A site crowded with carboxylates, with a few lysines and patches of nonpolar surface among them, poses an awkward problem: a binder has to cover the nonpolar parts while replacing the water it strips from the charges. The target here was a DUF19 domain-containing protein from Araneus ventricosus, and the binder was an antibody Fv. All structures and binding outcomes below were computed, and none was measured.

Target: MVVIYGFSMDPESLNIYYDCYNFGNCVSDGQSHQKLQHCISNVTAQDLEEAYQYVNGGFFKYKSSDEVDAVKEYCSYKGQQKRDAFDETLNGVLSYKMKVCASSQEQDQCTRFKKALNCFFPILEEFHEQGKC

Starting design: VH: QVQLQESGPGLVKPSETLSLTCTVSGYSITNSSYWNWIRQPFGKGLEWMGYINSNGRTNFNPSLKNRVTISRDTSKNQFSLKLSSVTAADTAVYYCARSSLRGRIAYWGQGTTVTVSS VL: DIQMTQSPSSLSASVGDRVTITCRASQDIEGLLNWYQQKPGKAPKLLIYYADRLKSGVPSRFSGSGSGTDYTFTISSLQPEDIATYFCQQFSSIPTTFGGGTKLEIK

A model of the two together, with the target as the first chain:
Amino acid sequence: MVVIYGFSMDPESLNIYYDCYNFGNCVSDGQSHQKLQHCISNVTAQDLEEAYQYVNGGFFKYKSSDEVDAVKEYCSYKGQQKRDAFDETLNGVLSYKMKVCASSQEQDQCTRFKKALNCFFPILEEFHEQGKC
Amino acid sequence: QVQLQESGPGLVKPSETLSLTCTVSGYSITNSSYWNWIRQPFGKGLEWMGYINSNGRTNFNPSLKNRVTISRDTSKNQFSLKLSSVTAADTAVYYCARSSLRGRIAYWGQGTTVTVSS
Amino acid sequence: DIQMTQSPSSLSASVGDRVTITCRASQDIEGLLNWYQQKPGKAPKLLIYYADRLKSGVPSRFSGSGSGTDYTFTISSLQPEDIATYFCQQFSSIPTTFGGGTKLEIK
């Protein structure tokens, strides 16, 4: 079950994000990958580790020990396994963002993750509009 | 280049149904996108009325919910608006528009004025 | 529905001036906001999406900023061709809603 931003999202929207994430992170021509990777500069190494553990703890269980290896592991998946990994990881990341944004003690993390997500999503949309995915 | 063009009657009598069609060229309406109707009363702000997506699913502004129907004809690459039980408050310029995910509306028709007059 | 309160409703400025327009959302919209330019008799034109991302082909004198409920649109040096009505749009929740617009004129 995927819940995005606390409201329903059209399944077609999720398909586009799935296809374009795969293009940028698994297939890309170098520049597209670098654009997406640059989005990570909005968060700290600690932020990434906490989000990764949150995802692993309740959403999708990767074998990898960190998020960098998890992307490589994700890109090795095929078919329904890859789709399930995408949907559950996205749900976990968005749930983590909601958790930190609801906490008065974690507002810096909240701000950084909002920036990172508002970097990823429009870039994926741009890839789609360009016909890359 | 994607182009959108509205067509339909410019004058509609109160209590009748306003009906408009958007003809899309340069892009298939079955490709992944959202096909919107947006209106603008003269001298006022914009109001989103609803969309039909590439799979034929619709979503409507709750403020217009029971009066709005959006449909498509994929063989003509067209999508259409029906607004029932119109009043003078429905007088506006009506735009069709293509949006990406999350409501970014980058492609607009030229707009067509519809006047509701007794 | 999320209400978008835009100010000012109208504004006069001279060529070369810095122009600032604001939108306030009735709740946190998390940067999910676009800015449009509409010239008289024309359809709106998207300038900025995701609060601060400039659409390709839009002059760099246009910019956006903000977070949470408060968002700002800026023209760094006003040009004669910038005469238009400007408005914001939130896309955080359905229905997507627009600000009331700011009519910009040159003195």

Numbering runs sequentially along each chain and follows no antibody scheme. Each trial was compared with the baseline, the best design up to that point.

Trial 1 made heavy N55K with light K55R+S92F, and the predicted interface was better than the starting one. Light F92, in CDR-L3, gained a backbone-to-backbone hydrogen bond with target G6. Heavy K55 gave up the asparagine's hydrogen bond to target E12, and light 55 had no lasting contact either way. No single mutation could be credited, and all three entered the baseline.

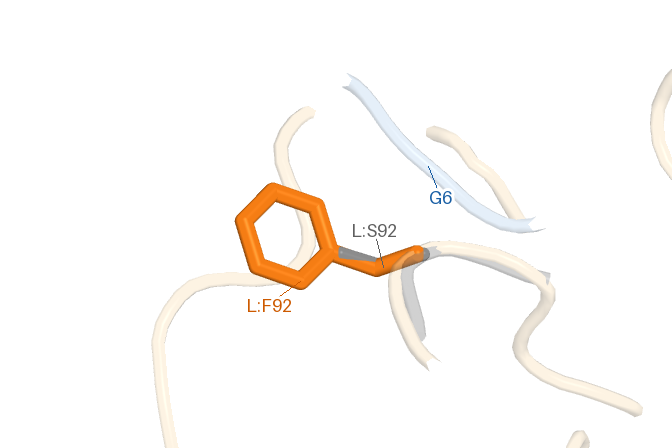
Light S92F beside target G6, with the old side chain gray, the new one orange and the target blue. These views use one predicted model apiece and draw its polar contacts as dashes; a bond that most other predictions lack is treated as absent in the text.

In trial 2, heavy N53T with light R53Y lowered the predicted affinity. Heavy T53, in CDR-H2, gained a hydrogen bond to target E12. Light Y53, in CDR-L2, still rested on target P122 but lacked the arginine's salt bridge to target E126, a loss that may have gone uncompensated here.

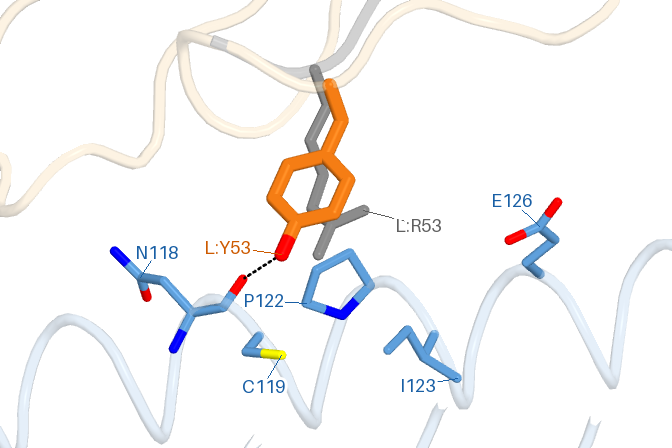
Light R53Y near target P122, I123 and E126.

Taken together, heavy L101A and light R53Y+I94T appeared in trial 3 to disfavor modelled binding. Shortening heavy L101, in CDR-H3, removed packing against target I16, Y17 and E125, and light T94 let go of target F7. Light Y53 reached target I123 and hydrogen-bonded to E126 this time, apparently too little to offset the losses.

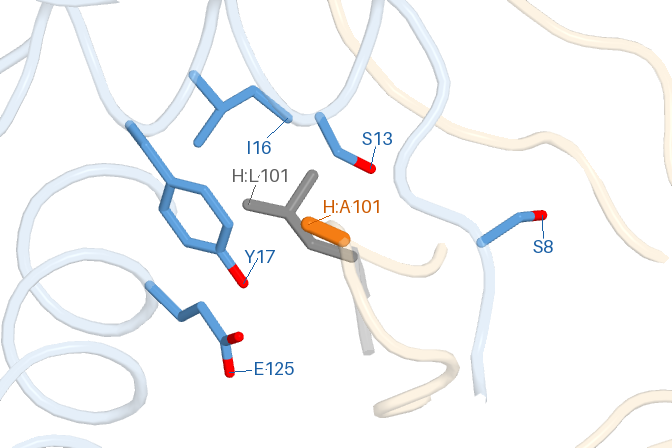
Heavy L101A among target S13, I16, Y17 and E125.

With heavy S100V and light R53Y in place for trial 4, the target was predicted to be engaged far worse than by the baseline. Heavy V100 settled against target E129, while the light 53 salt bridge and the hydrogen bond from heavy Y51 to target D10 disappeared. These changes did not readily explain so large a drop.

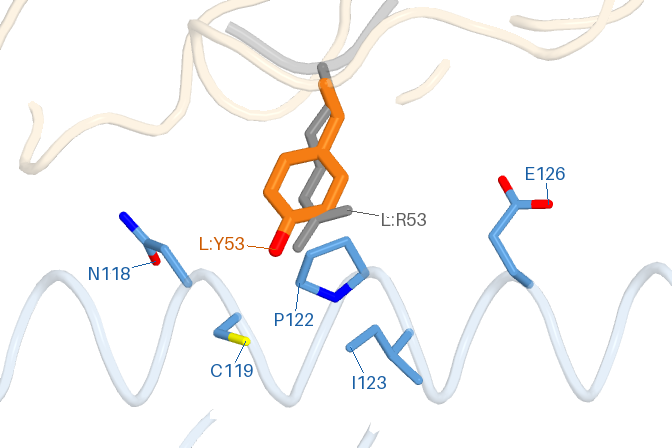
Light R53Y with target N118, P122 and E126.

The trial 5 variant, heavy L101Y with light Y50W, was expected to lose a great deal of affinity. Heavy Y101 kept only target E125 of the leucine's partners. Light W50 still hydrogen-bonded to target E125 but no longer packed against it. Either larger ring may have fitted poorly.

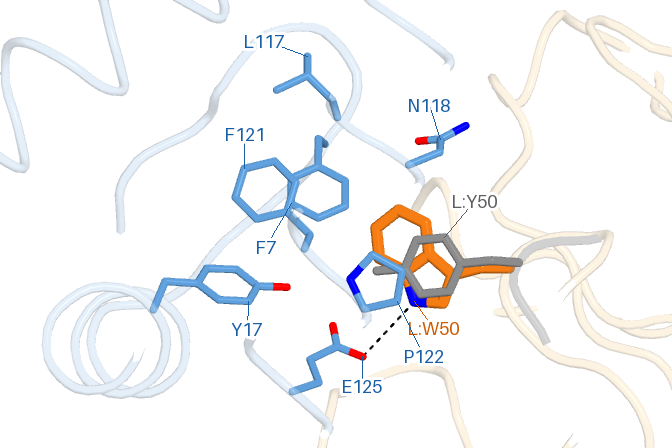
Light Y50W against target N118, F121, P122 and E125.

Engineering in heavy S32G+Y34F and light Y50F+S93G for trial 6 gave a far looser predicted partner, with no reliable placement on the target. In the baseline, heavy Y34 hydrogen-bonded to target D10 and S13, and light Y50 to target E125. Phenylalanine lacks the hydroxyl that suits such partners, a plausible cause, though the two glycines could also have loosened their loops.

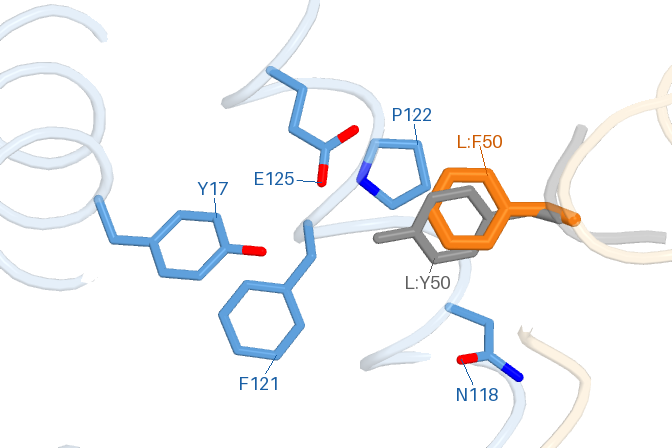
Light Y50F beside target F121, P122 and E125.

For heavy S32A+N53T+G103S with light I94L, in trial 7, the computed interface was about equal to the baseline's. Heavy A32 stayed on target I16 and added a backbone hydrogen bond to target H128, while heavy T53 bonded to target E12. Light L94 and heavy S103 lost touch with target F7. Gains and losses perhaps cancelled, and the baseline stood.

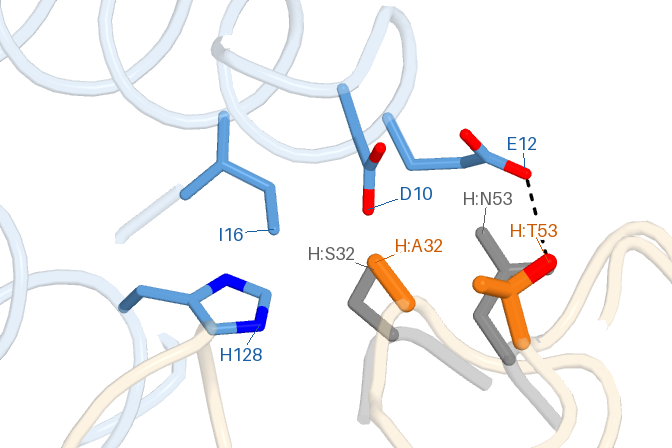
Heavy S32A+N53T with target D10, E12, I16 and H128.

In trial 8, heavy R102H with light Y50M sharply decreased the predicted affinity. The complex could not be modelled with confidence, so only the old contacts offered clues. Heavy R102 had lain against target Y17 and E125, and light Y50 across target N118, F121, P122 and E125. Methionine offers that surface neither a flat ring nor a hydroxyl.

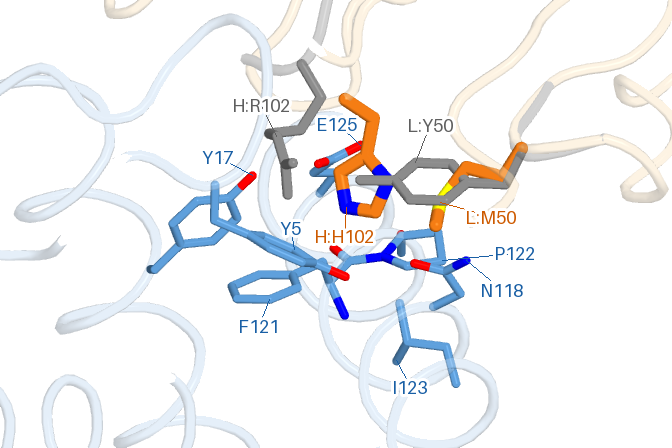
Heavy R102H and light Y50M, laid onto the baseline's pose, near target Y17, F121 and E125.

As a set, heavy Y51K+R57H+G103D appeared in trial 9 to strongly disfavor computed binding. None of the new residues held a contact. Heavy Y51 had touched target F7 and hydrogen-bonded to D10, and heavy R57 had covered target P11, so CDR-H2 probably lost much of its grip.

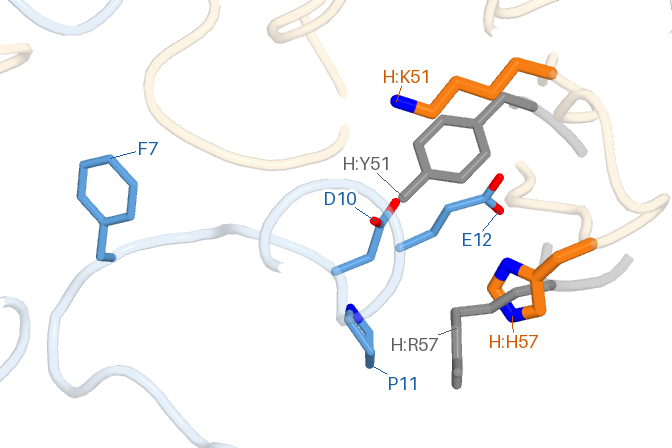
Heavy Y51K+R57H near target F7, D10, P11 and E12.

With heavy N53T+S100V+L101A and light L32K in place, trial 10 was predicted to engage the target better than the baseline. Heavy T53 hydrogen-bonded to target E12, and light K32 to target N118, which leucine had only grazed. Heavy V100 and A101 packed against target E129 and E125 respectively, and heavy Y107 gained a hydrogen bond to target E129. All four were carried forward. Each heavy mutation had earlier appeared in a losing variant, so context seemed to matter: perhaps valine fitted better beside alanine, or perhaps the lysine supplied the gain.

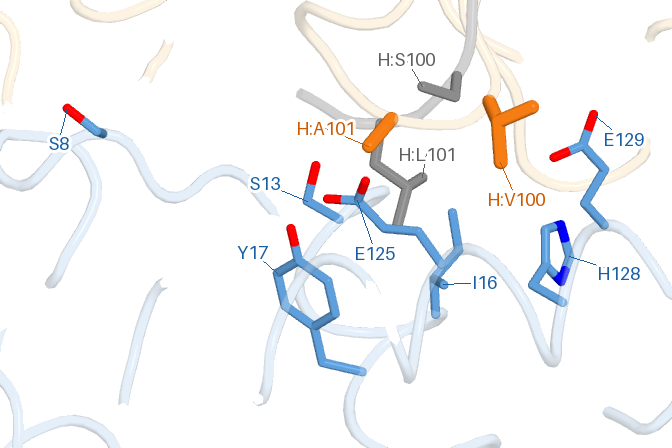
Heavy S100V+L101A among target I16, Y17, E125 and E129.

The trial 11 variant, heavy V100Y with light F92S, was expected to lose much of its affinity. No trustworthy pose emerged. Heavy V100 had sat against target E129, whereas light F92 only brushed target S8, making the bulky tyrosine the likelier, though unproven, cause.

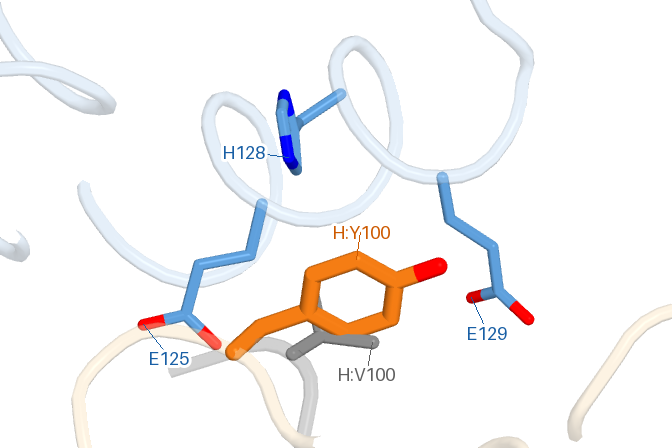
Heavy V100Y beside target E125, H128 and E129.

Introducing heavy R57H+Y107L in trial 12 made the antibody a much looser partner in the prediction. Heavy H57 lost the arginine's packing on target P11 and its salt bridge to E12, and heavy L107 lost the tyrosine's hold on target E129. A shorter, mostly neutral histidine and a nonpolar leucine were presumably poor matches for these carboxylates.

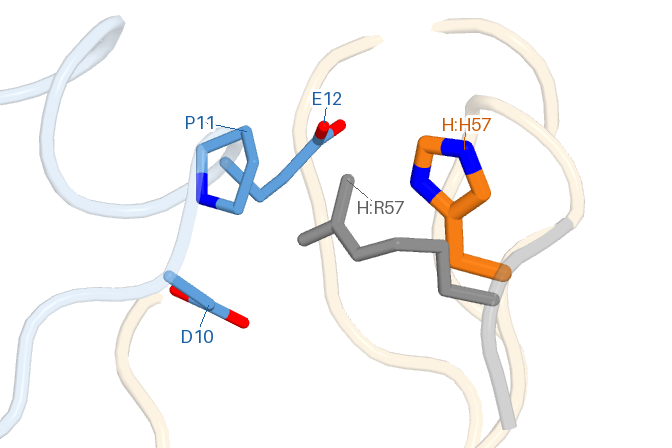
Heavy R57H near target D10, P11 and E12.

For heavy V100Y+R102E, in trial 13, the modelled interface was far worse than the baseline's. Heavy Y100 lay against target H128 and E129, while heavy Y107 lost its packing there, suggesting competition for space. Heavy E102 put a negative charge near target D10, where repulsion was likely.

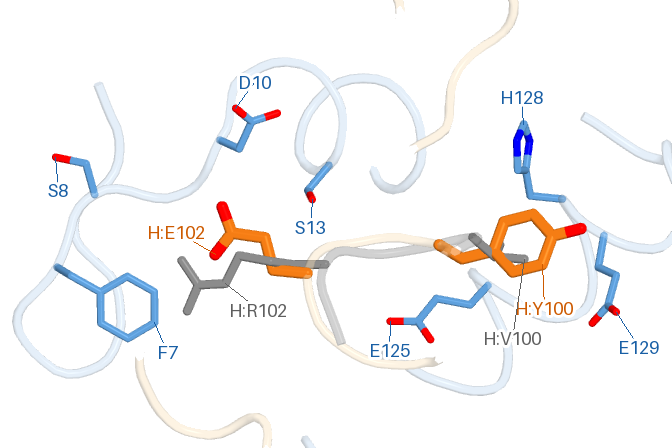
Heavy V100Y+R102E with target D10, H128 and E129.

In trial 14, heavy R98K+R104H with light Y50H greatly reduced the computed affinity and left the binding geometry uncertain. Heavy R104 had formed a salt bridge with target E129, while heavy R98 had scarcely reached target H128. Histidine probably reproduced neither that salt bridge nor the broad coverage of light Y50.

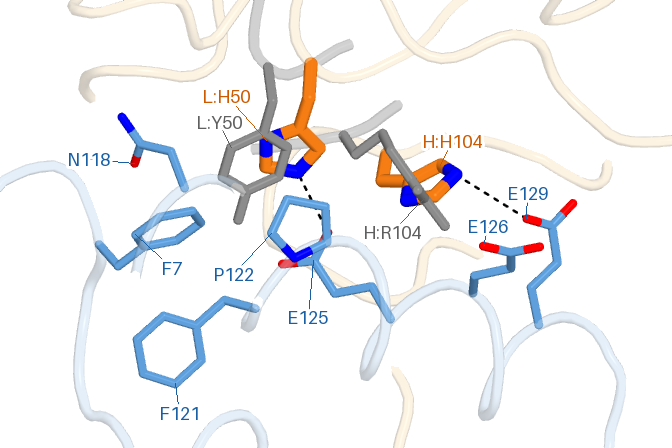
Heavy R104H and light Y50H near target F121, P122, E125 and E129.

Taken as a pair, light Y49S+R53Y appeared in trial 15 to favor predicted binding. Framework residue light Y49 had packed against target P122 and hydrogen-bonded to E126. Light Y53 now did both and also covered target I123. Target E126 gained a salt bridge from heavy R104 and a backbone hydrogen bond from light S56. The small serine may have made room for this arrangement, which could explain why R53Y had fared poorly alongside Y49. Both mutations joined the baseline.

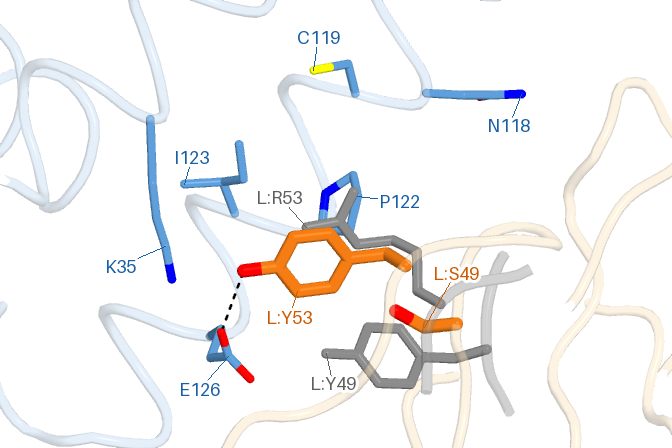
Light Y49S+R53Y beside target P122, I123 and E126.

With heavy S54N and light G31D in place for trial 16, modelled engagement was worse than the baseline's. Before and after, heavy 54 only skimmed target E12 and light 31 target N118, and heavy R104 even gained a salt bridge to target E125. The contacts did not explain the decline.

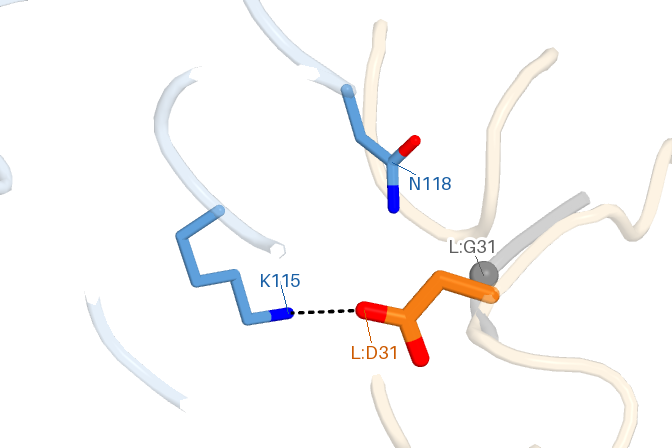
Light G31D near target K115 and N118.

The trial 17 variant, light D28E+S49R+Y50F+R55I, was expected to suffer a large loss of affinity, and it could not be placed reliably. In the baseline, light D28 and R55 formed salt bridges with target K114 and E129 respectively, and light Y50 hydrogen-bonded to target E125. Disturbing these, or crowding light 49 with arginine, could each have contributed.

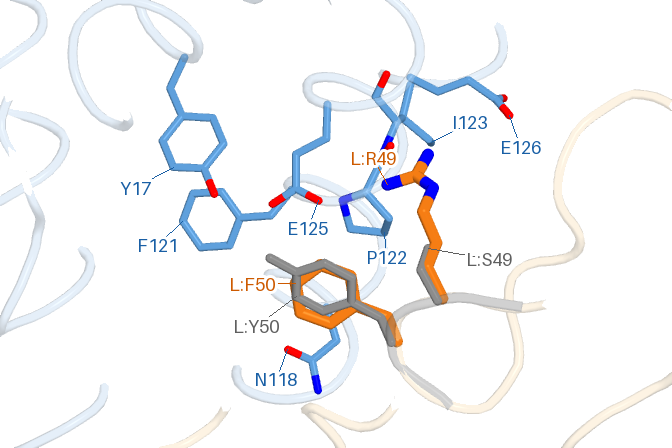
Light S49R+Y50F, laid onto the baseline's pose, near target P122, E125 and E126.

The best design was therefore that of trial 15, carrying heavy N53T+N55K+S100V+L101A and light L32K+Y49S+R53Y+K55R+S92F. It was predicted to bind far better than the start, with a confidently modelled interface.

Final design: VH: QVQLQESGPGLVKPSETLSLTCTVSGYSITNSSYWNWIRQPFGKGLEWMGYITSKGRTNFNPSLKNRVTISRDTSKNQFSLKLSSVTAADTAVYYCARSVARGRIAYWGQGTTVTVSS VL: DIQMTQSPSSLSASVGDRVTITCRASQDIEGKLNWYQQKPGKAPKLLISYADYLRSGVPSRFSGSGSGTDYTFTISSLQPEDIATYFCQQFFSIPTTFGGGTKLEIK

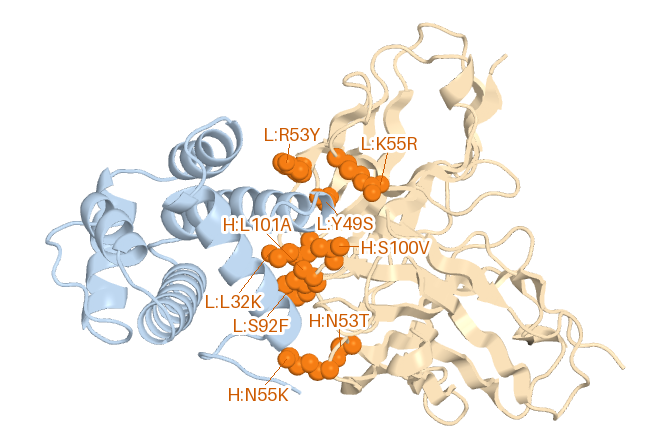
The final complex, with the target pale blue, the binder pale orange and side chains that differ from the start as orange spheres.

Overall, the predictions favored meeting this target's carboxylates with hydroxyls and arginines. Heavy Y34, T53 and R57 served target D10 and E12, while heavy R104 and Y107 and light Y53, R55 and S56 served target E126 and E129. Light Y50 combined a hydrogen bond to target E125 with ring packing on F121 and P122. Acidic side chains suited light 28 and 30, opposite target K114 and K97, and light K32 gave target N118 a donor. Compact residues were favored in combination: heavy V100 with A101, and light S49 with Y53.

The predictions disfavored every variant that replaced light Y50, heavy R57 or heavy R102, put tyrosine at heavy 100 or 101, or added an acid to CDR-H3. Because mutations always came in groups, these remain inferences, and neighboring positions are best judged together.